# How a minibinder meets a TCP domain-containing protein

The starting design is an 83-residue minibinder that rests its second and third helices against a largely helical stretch of its target, a TCP domain-containing protein. The loop between those helices runs alongside a target loop, backbone to backbone.

Target sequence: MSQASKHVEWCLNKAKKEIEECKKLGKRQKHRGLLKSNPNLEEAKKHLAKAEHDFEGITKFKEIGFSDWSMSAGFYCIYHCFLAVAAKFGYESSNQTCTISLMRFLKETNKIQLDEKFI

Starting binder sequence: MSISPEELARLLKAAGWSERAERIVRYHLTKGIPILQFAGSKLVVRGDFSEEDRRKLRRLFREGMARYIEAIEDVVEEARRRQ

The predicted pose of the binder on its target:
Amino acid sequence: MSQASKHVEWCLNKAKKEIEECKKLGKRQKHRGLLKSNPNLEEAKKHLAKAEHDFEGITKFKEIGFSDWSMSAGFYCIYHCFLAVAAKFGYESSNQTCTISLMRFLKETNKIQLDEKFI
Amino acid sequence: MSISPEELARLLKAAGWSERAERIVRYHLTKGIPILQFAGSKLVVRGDFSEEDRRKLRRLFREGMARYIEAIEDVVEEARRRQ
């Protein structure tokens, strides 16, 4: 069992526990992990739209002197691309580390092709 | 990217960036490193996905990653000039 597969399982269990706790306490359901359900292509489209919005912001924020916001726009452009992929395969993520592990897992199981680089 | 998070933090302080801007840049370079591990030009999804959405995903990932890296490099270069 790979490290990515183990972490995805941990993220799934984390979300299940947190939602059960919310139900027991009568609170609004939320979680900081992964939920698995049916593939959701409409949610994937929403994430692609958000990614496109952020993509346009990269240059525009830089042009007006907000280089830190330009970096943030770049980060979220890529992150929403990952969330679109997650949604296509039926995952909802509320945790950045879980999202990355999910991408590695999807690559390992041949659901996506992704070139990796070392930093 | 060849700069360590610690080196970048020192450069940003020396360059006189605001504390808020420094924290945001440091966050993305240190917490965004897992994202940068996928800094290749290709993200391809298998299975059902409309052709329009496949093209959009491929374009946004490739071009978005290139511009994100460029934005980071511009910040590093600016910080180095101010040392």
């Amino acid at each position: 069992m790979s490290q990515a597969s183990k972490h995805v399982e941990w993220c799934l269990n984390k979300a299940k526990k947190e939602i059960e706790e919310c139900k027991k306490l009568g609170k609004r359901q939320k979680h900081r992990g992964l939920l698995k359900s049916n593939p959701n292509l409409e949610e994937a489209k929403k994430h692609l739209a958000k990614a496109e919005h952020d993509f346009e912001g990269i240059t525009k924020f830089k042009e007006i002197g907000f280089s830190d916001w330009s970096m943030s726009a770049g980060f979220y452009c890529i992150y929403h691309c990952f969330l679109a992929v997650a949604a296509k395969f039926g995952y909802e993520s509320s945790n950045q580390t879980c999202t990355i592990s999910l991408m590695r897992f999807l690559k390992e199981t041949n659901k996506i092709q992704l070139d990796e680089k070392f930093i | 990217m060849s700069i360590s998070p610690e080196e970048l933090a020192r450069l940003l302080k020396a360059a006189g960036w605001s504390e808020r801007a420094e924290r945001i840049v440091r966050y993305h370079l240190t917490k965004g490193i897992p994202i940068l591990q996928f800094a290749g030009s290709k993200l391809v999804v298998r299975g059902d996905f409309s052709e329009e959405d496949r093209r959009k995903l491929r374009r946004l990932f490739r071009e978005g990653m290139a511009r994100y890296i460029e934005a980071i490099e511009d910040v590093v270069e600016e910080a180095r000039r101010r040392q």

All structures here are predicted, and every outcome is computed from them rather than measured.

Binder residues Ile35, Phe38, Leu43 and Phe61 gather around the target's Phe82 in a hydrophobic cluster. Along the third helix, binder Asp53, Lys56 and Asp74 form salt bridges with target Lys45, Glu52 and Lys62, respectively. Each design below mutates the best binder so far, called the parent.

## The third helix and its neighbours

What does Arg20Glu/Lys56Glu do to the starting design?

It is predicted to be very harmful. In the parent, Lys56 pairs with target Glu52, while Arg20 only grazes target Trp69. Glu56 would put like charges face to face, a plausible cause, although the variant has no reliable placement and the two mutations cannot be separated.

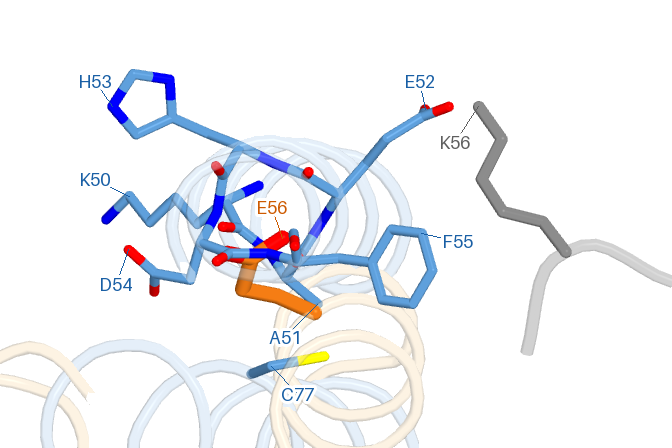
Lys56Glu is laid onto the parent's pose, with the old side chain gray, the new one orange and target residues, including Glu52 and Phe55, blue. Here and below, any dashes link polar atoms that lie close in one sampled model; a bond that most other predictions lack is treated as absent in the text.

How does Phe49Met/Leu57His fare?

The prediction is strongly harmful, with no dependable bound arrangement. Binder Phe49 originally lies against target Leu41, Ala44 and Lys88, and binder Leu57 against target Leu48, Cys81 and Val85. Losing a flat ring and bringing a polar histidine onto this mostly oily surface may both contribute.

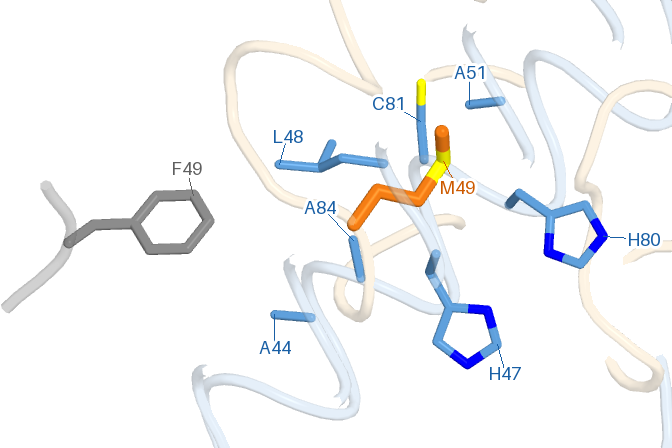
Phe49Met is overlaid on the parent's pose, with target Ala44, His47 and Leu48.

What happens with Phe61Glu/Asp74Glu?

This pair is predicted to be very harmful, and its position on the target is uncertain. Binder Phe61 sits among target Ile78, Cys81, Phe82 and Leu114, where burying a carboxylate should be costly. That makes it a likelier culprit than Asp74Glu, which retains the charge that pairs with target Lys62.

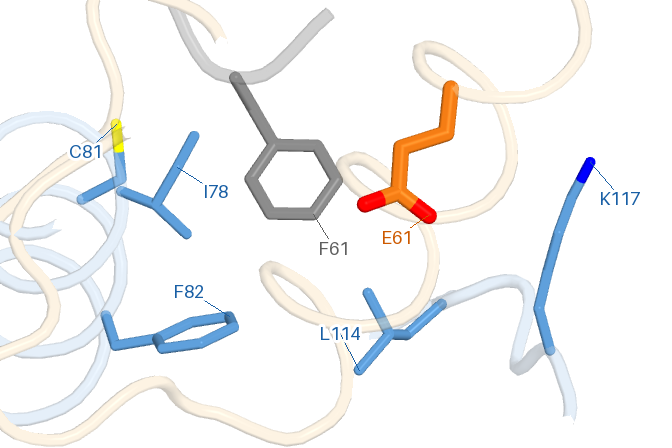
Phe61Glu appears on the parent's pose, with target Ile78, Phe82 and Leu114.

And with Ile35Thr/Phe61Arg?

Severe harm is predicted again. The parent's Ile35 covers target Phe75, Ile78, Phe82 and Ile100, adjoining the patch under binder Phe61. A small polar residue and a charged one probably strip this cluster of hydrophobic surface, though no trustworthy complex emerges to show it.

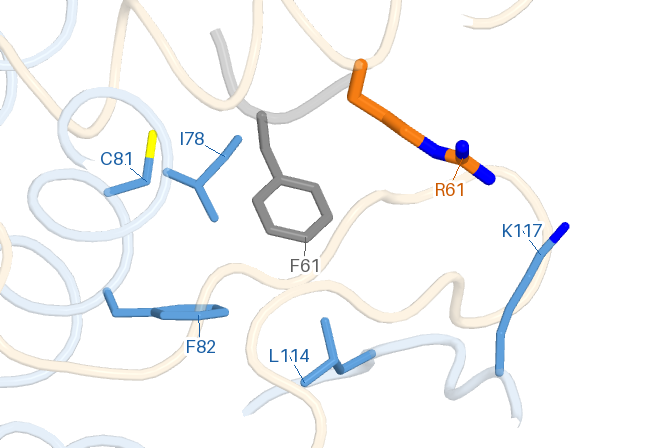
Phe61Arg is set on the parent's pose, with target Ile78, Cys81 and Phe82.

What follows from Phe38Tyr/Asp53Arg?

The mutations are expected to be very harmful, leaving the binder's placement unresolved. Binder Phe38 fits among target Phe82, Ile100, Arg104, Leu114 and Glu116, perhaps with no room for a hydroxyl. Arg53 would also replace a salt bridge to target Lys45 with a meeting of positive charges.

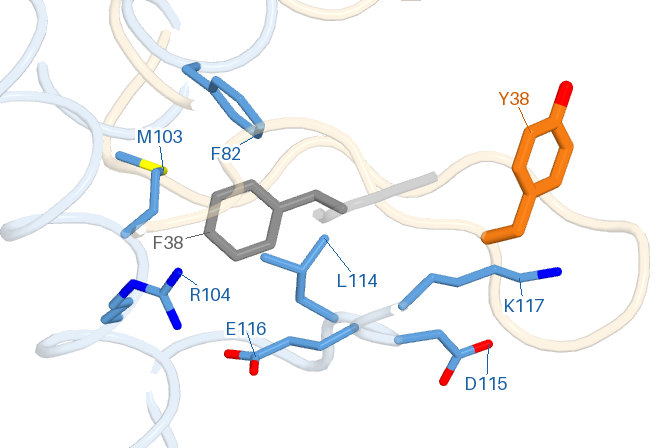
Phe38Tyr is superimposed on the parent's pose, with target Phe82, Arg104 and Leu114.

## The connecting loop and its flanking helices

How does the interface take Leu43Ala/Phe49Tyr?

The change is predicted to be highly harmful. Binder Leu43 reaches target Phe82, Val85, Ile112 and Leu114, a space alanine is probably too short to fill. Tyr49 keeps the ring that lay against target Leu41 but adds a polar tip. The new contacts cannot be reliably modelled.

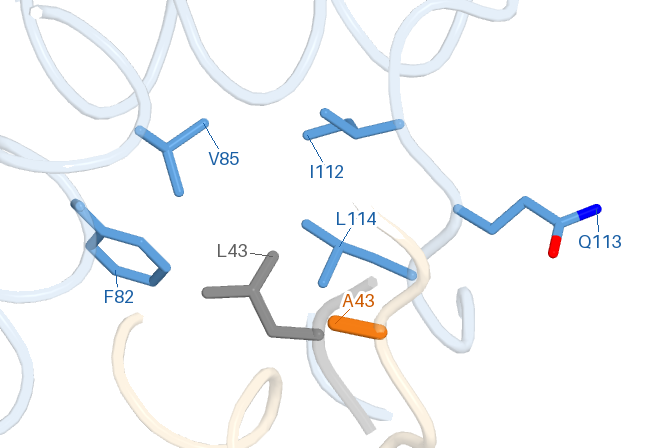
Leu43Ala is shown with target Phe82, Val85, Ile112 and Leu114.

What about Val45Ile/Lys56Gln?

It is predicted to be harmful, though less severely. Binder Val45 touches target Val85, Lys88 and Phe89, whereas isoleucine meets target Val85 and Ile112. Neutral Gln56 gives up the salt bridge and merely brushes target Leu48 and Glu52. Farther away, binder Ala21 and Ile24 lose touch with target Asp68.

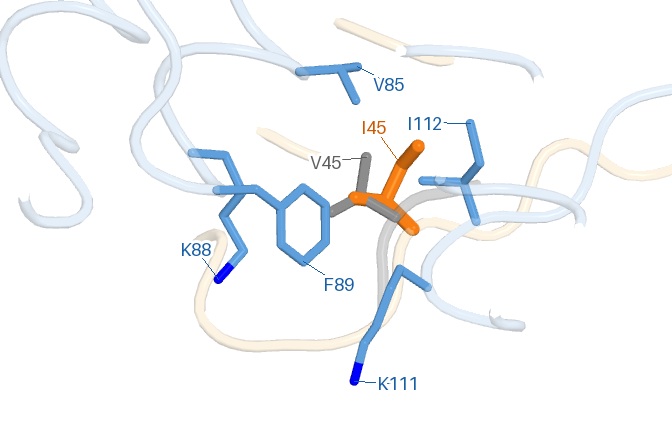
Val45Ile is shown with target Val85, Lys88, Phe89 and Ile112.

Where does Val25Gly/Leu43Tyr lead?

The computed effect is very harmful. Glycine removes the side chain that met target Met71, and may loosen the second helix, where binder His28 loses its hydrogen bond to target Ser72. Of leucine's partners, Tyr43 retains only target Leu114, suggesting that the larger ring fits poorly.

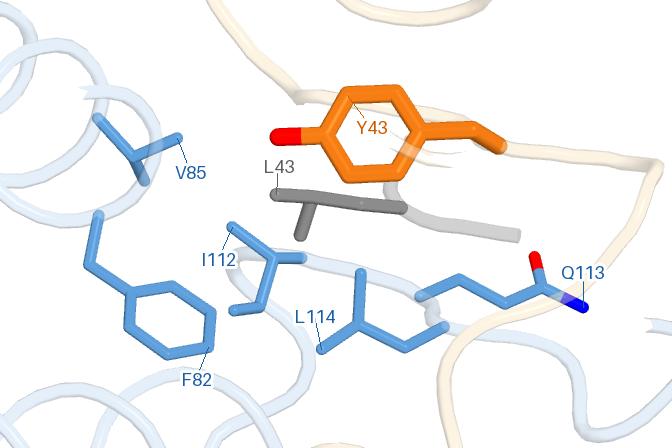
Leu43Tyr appears with target Phe82, Val85 and Leu114.

What is the effect of Asp53Thr/Asp74His?

It is predicted to be strongly harmful, and no clear binding position is found. The parent's aspartates pair with target Lys45 and Lys62 near opposite ends of the third helix. Neither replacement is negative, so the helix may lose attractions that help to align it.

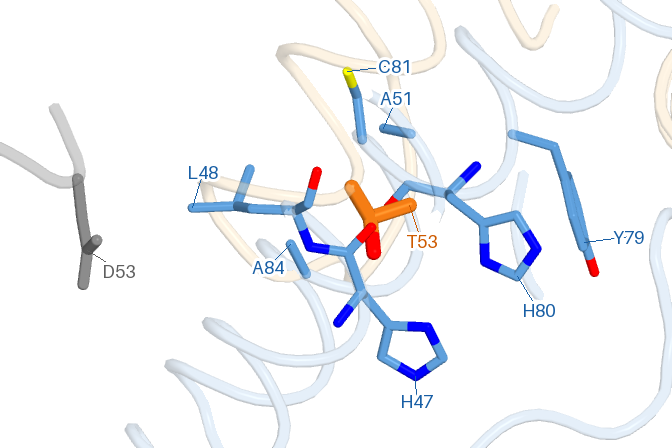
Asp53Thr is laid onto the parent's pose, with target His47, Leu48 and His80 drawn.

How does Ala14Arg/Val44Ile compare?

This pair is predicted to be helpful, and the design becomes the parent. Ile44 keeps valine's backbone hydrogen bond to target Gln113 and now also leans against that residue, plausibly through its extra carbon. Nearby, binder Ser41 gains a hydrogen bond to the backbone of target Asp115, although binder Phe38 slips away from target Ile100. Binder position 14 has no lasting contact before or after, but an indirect contribution remains possible.

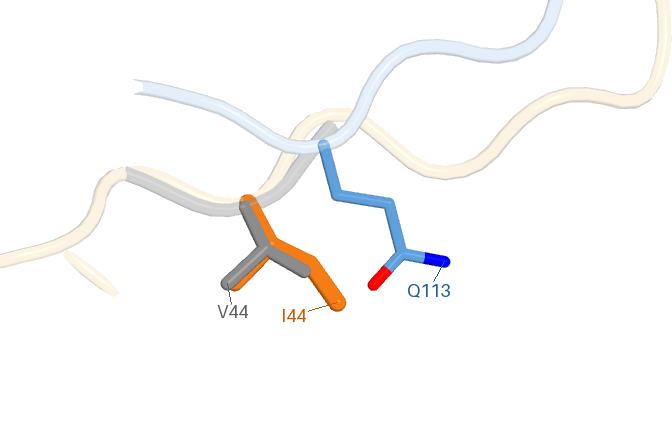
Val44Ile is shown beside target Gln113.

## The hydrophobic faces of the helices

What does Phe38Pro/Leu60Ala do to this parent?

It is predicted to be very harmful. Pro38 abandons the ring's contacts with target Phe82, Leu114 and Glu116, and may distort the helix, since binder Gln37 loses its backbone bond to target Lys117. Binder Leu60 rests on target Ala51, Glu52 and Phe55, while alanine hardly reaches the surface.

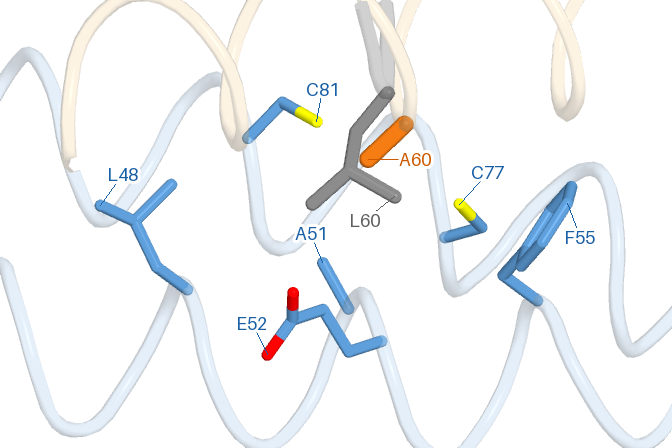
Leu60Ala appears with target Ala51, Glu52 and Phe55.

What comes of Phe61Gln/Glu63Leu?

The expected result is very harmful, with no settled pose. Leucine could in principle suit target Phe55, which binder Glu63 touches. Gln61, however, puts a polar amide in the hydrophobic patch around target Phe82, so even an uncharged replacement may be unwelcome there.

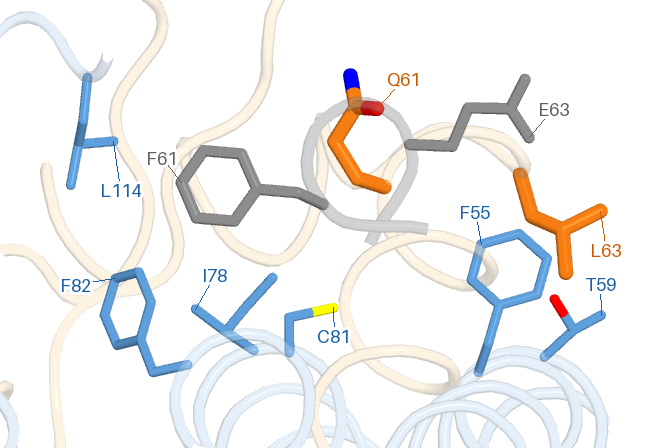
Phe61Gln/Glu63Leu is overlaid on the parent's pose, with target Phe55, Ile78 and Phe82.

How does His28Leu/Leu57Ala turn out?

It is predicted to be harmless but brings no gain, so the parent stays. Leu28 still touches target Ser72 but loses histidine's hydrogen bond to it, along with contacts to target Phe75 and Tyr76. Ala57 only skims target Leu48 and Cys81. These losses do not explain the level outcome, though they suggest that both positions have some latitude.

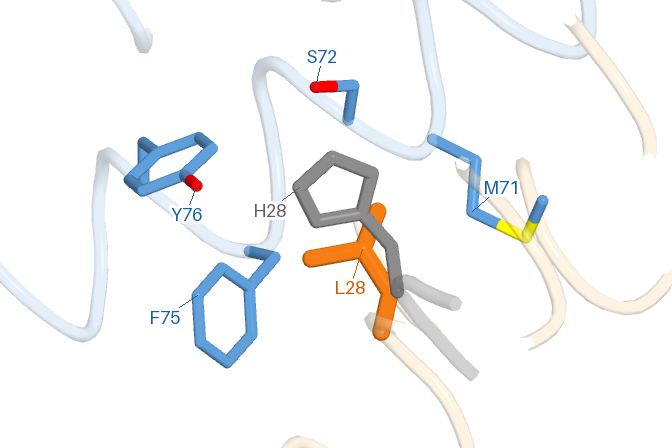
His28Leu is shown with target Ser72, Phe75 and Tyr76.

What about Leu60Val/Tyr68Asp?

Prediction marks it as very harmful and cannot place the binder with confidence. The parent's Tyr68 spreads over target Met71, Gly74 and Phe75, a nonpolar surface ill suited to aspartate. Val60 also has less reach than leucine toward target Phe55 and is less comfortable in a helix.

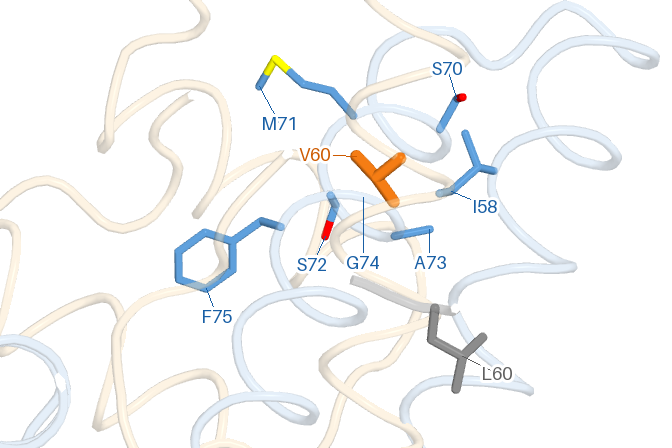
Leu60Val is set on the parent's pose, with target Ile58, Met71 and Phe75 drawn.

## The polar rim and the adjoining core

What happens with Lys13Arg/Lys56Arg?

The pair is predicted to be helpful, and both mutations pass into the parent. Arg56 preserves lysine's salt bridge to target Glu52 and additionally lies against target Leu48. Its longer, flat-ended side chain seems to suit a spot where an acid borders hydrophobic surface. Binder Ile24 also regains contact with target Asp68. Neither residue at binder position 13 engages the target steadily, and that mutation's share is unknown.

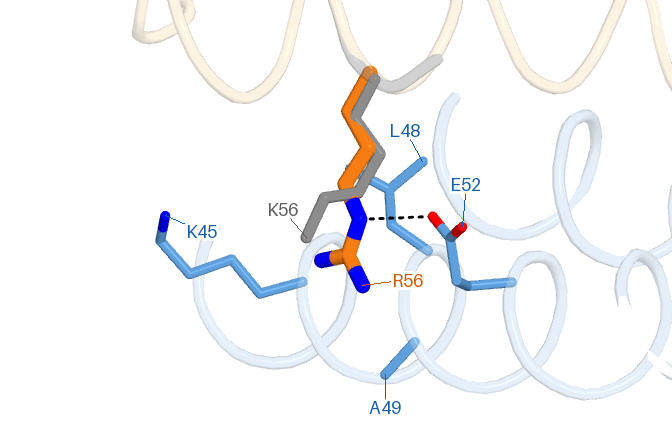
Lys56Arg appears with target Leu48 and Glu52.

How does Ser2Glu/Gly32Tyr fare?

It is predicted to be harmful. Tyr32 meets target Phe75 and Gln96 where glycine made only slight contact, while binder position 2 still has no steady partner. Binder His28 loses its hydrogen bond to target Ser72, but that loss was tolerated earlier, so the contacts offer no clear explanation.

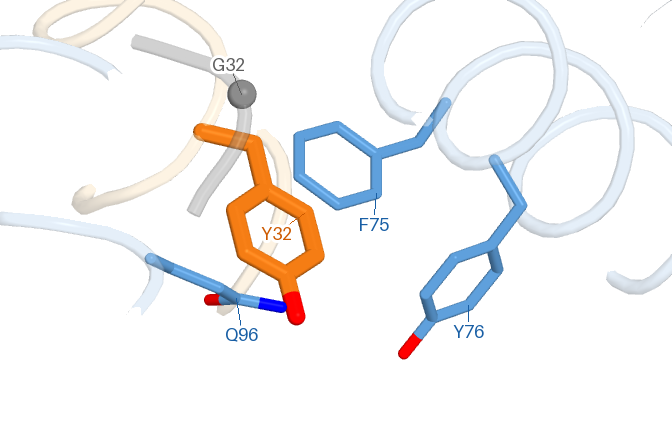
Gly32Tyr is shown with target Phe75, Tyr76 and Gln96.

What does Leu43Glu/Arg56Ile bring?

A very harmful effect is predicted. Glu43 withdraws from leucine's place against target Phe82, Val85 and Leu114, just grazing target Gln113. Ile56 loses both the salt bridge to target Glu52 and the contact with target Leu48. Each looks mismatched, with a charge at an oily site and a hydrocarbon opposite an acid.

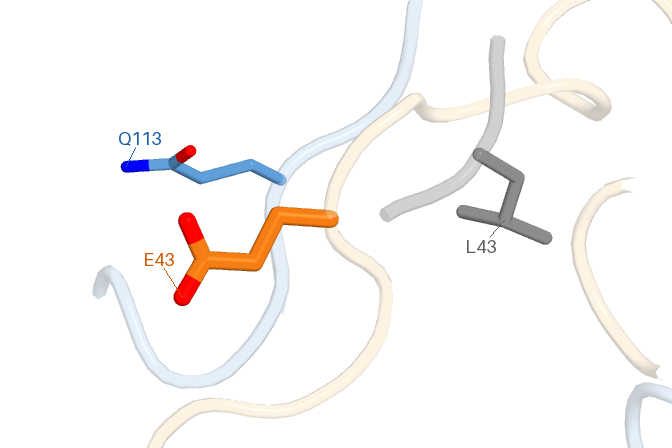
Leu43Glu is shown with target Gln113, the parent laid onto the new pose.

And Leu60Tyr/Glu78Ile?

These mutations are predicted to be harmful. Tyr60 keeps leucine's partners and adds a hydrogen bond to target Glu52, but binder Arg59 loses its salt bridge to that same residue, possibly through competition. Ile78 cannot supply glutamate's hydrogen bond to target Ser67. The new bond may not repay these losses.

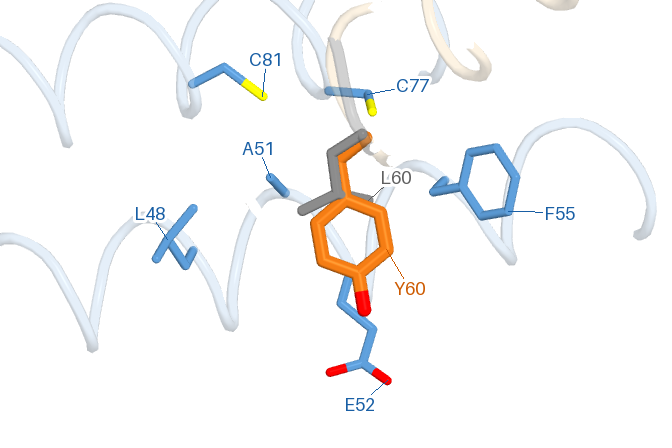
Leu60Tyr appears with target Ala51, Glu52 and Phe55.

## The whole interface

The best design is Lys13Arg/Ala14Arg/Val44Ile/Lys56Arg, predicted to be far better than the start, with a confidently modelled interface.

Its sequence: MSISPEELARLLRRAGWSERAERIVRYHLTKGIPILQFAGSKLIVRGDFSEEDRRRLRRLFREGMARYIEAIEDVVEEARRRQ

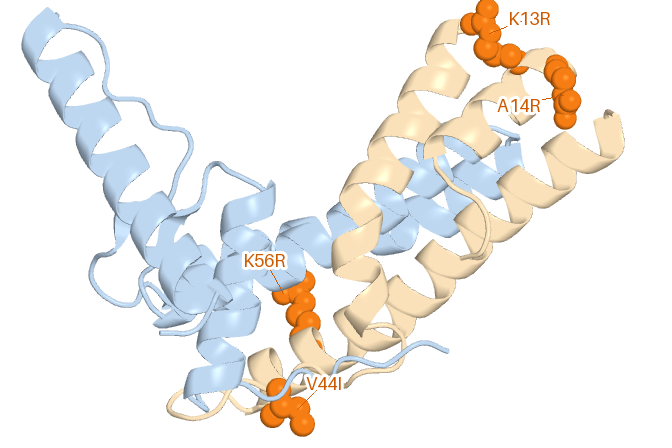
The final complex shows the target in pale blue and the binder in pale orange, with side chains changed from the start as orange spheres.

What does this target want from a binder?

The predictions favor a close-fitting hydrophobic core: binder Ile35, Phe38, Leu43 and Phe61 around target Phe82, binder Leu60 against target Phe55, and binder Tyr68 over target Gly74 and Phe75. Around it they favor complementary charges, with acids at binder positions 53 and 74 facing target Lys45 and Lys62, and arginines at 56 and 59 facing target Glu52. In the binder's loop, isoleucine at 44 adds contact while preserving the backbone pairing.

They disfavor designs with polar residues at binder position 61, a smaller, bulkier or charged replacement for Leu43, glycine at 25 or proline at 38, or broken salt bridges. Binder positions 28 and 57 appear more forgiving. Because all mutations come in pairs, these preferences are inferences, but both predicted gains come from conservative substitutions that keep an existing interaction and add a little contact beside it.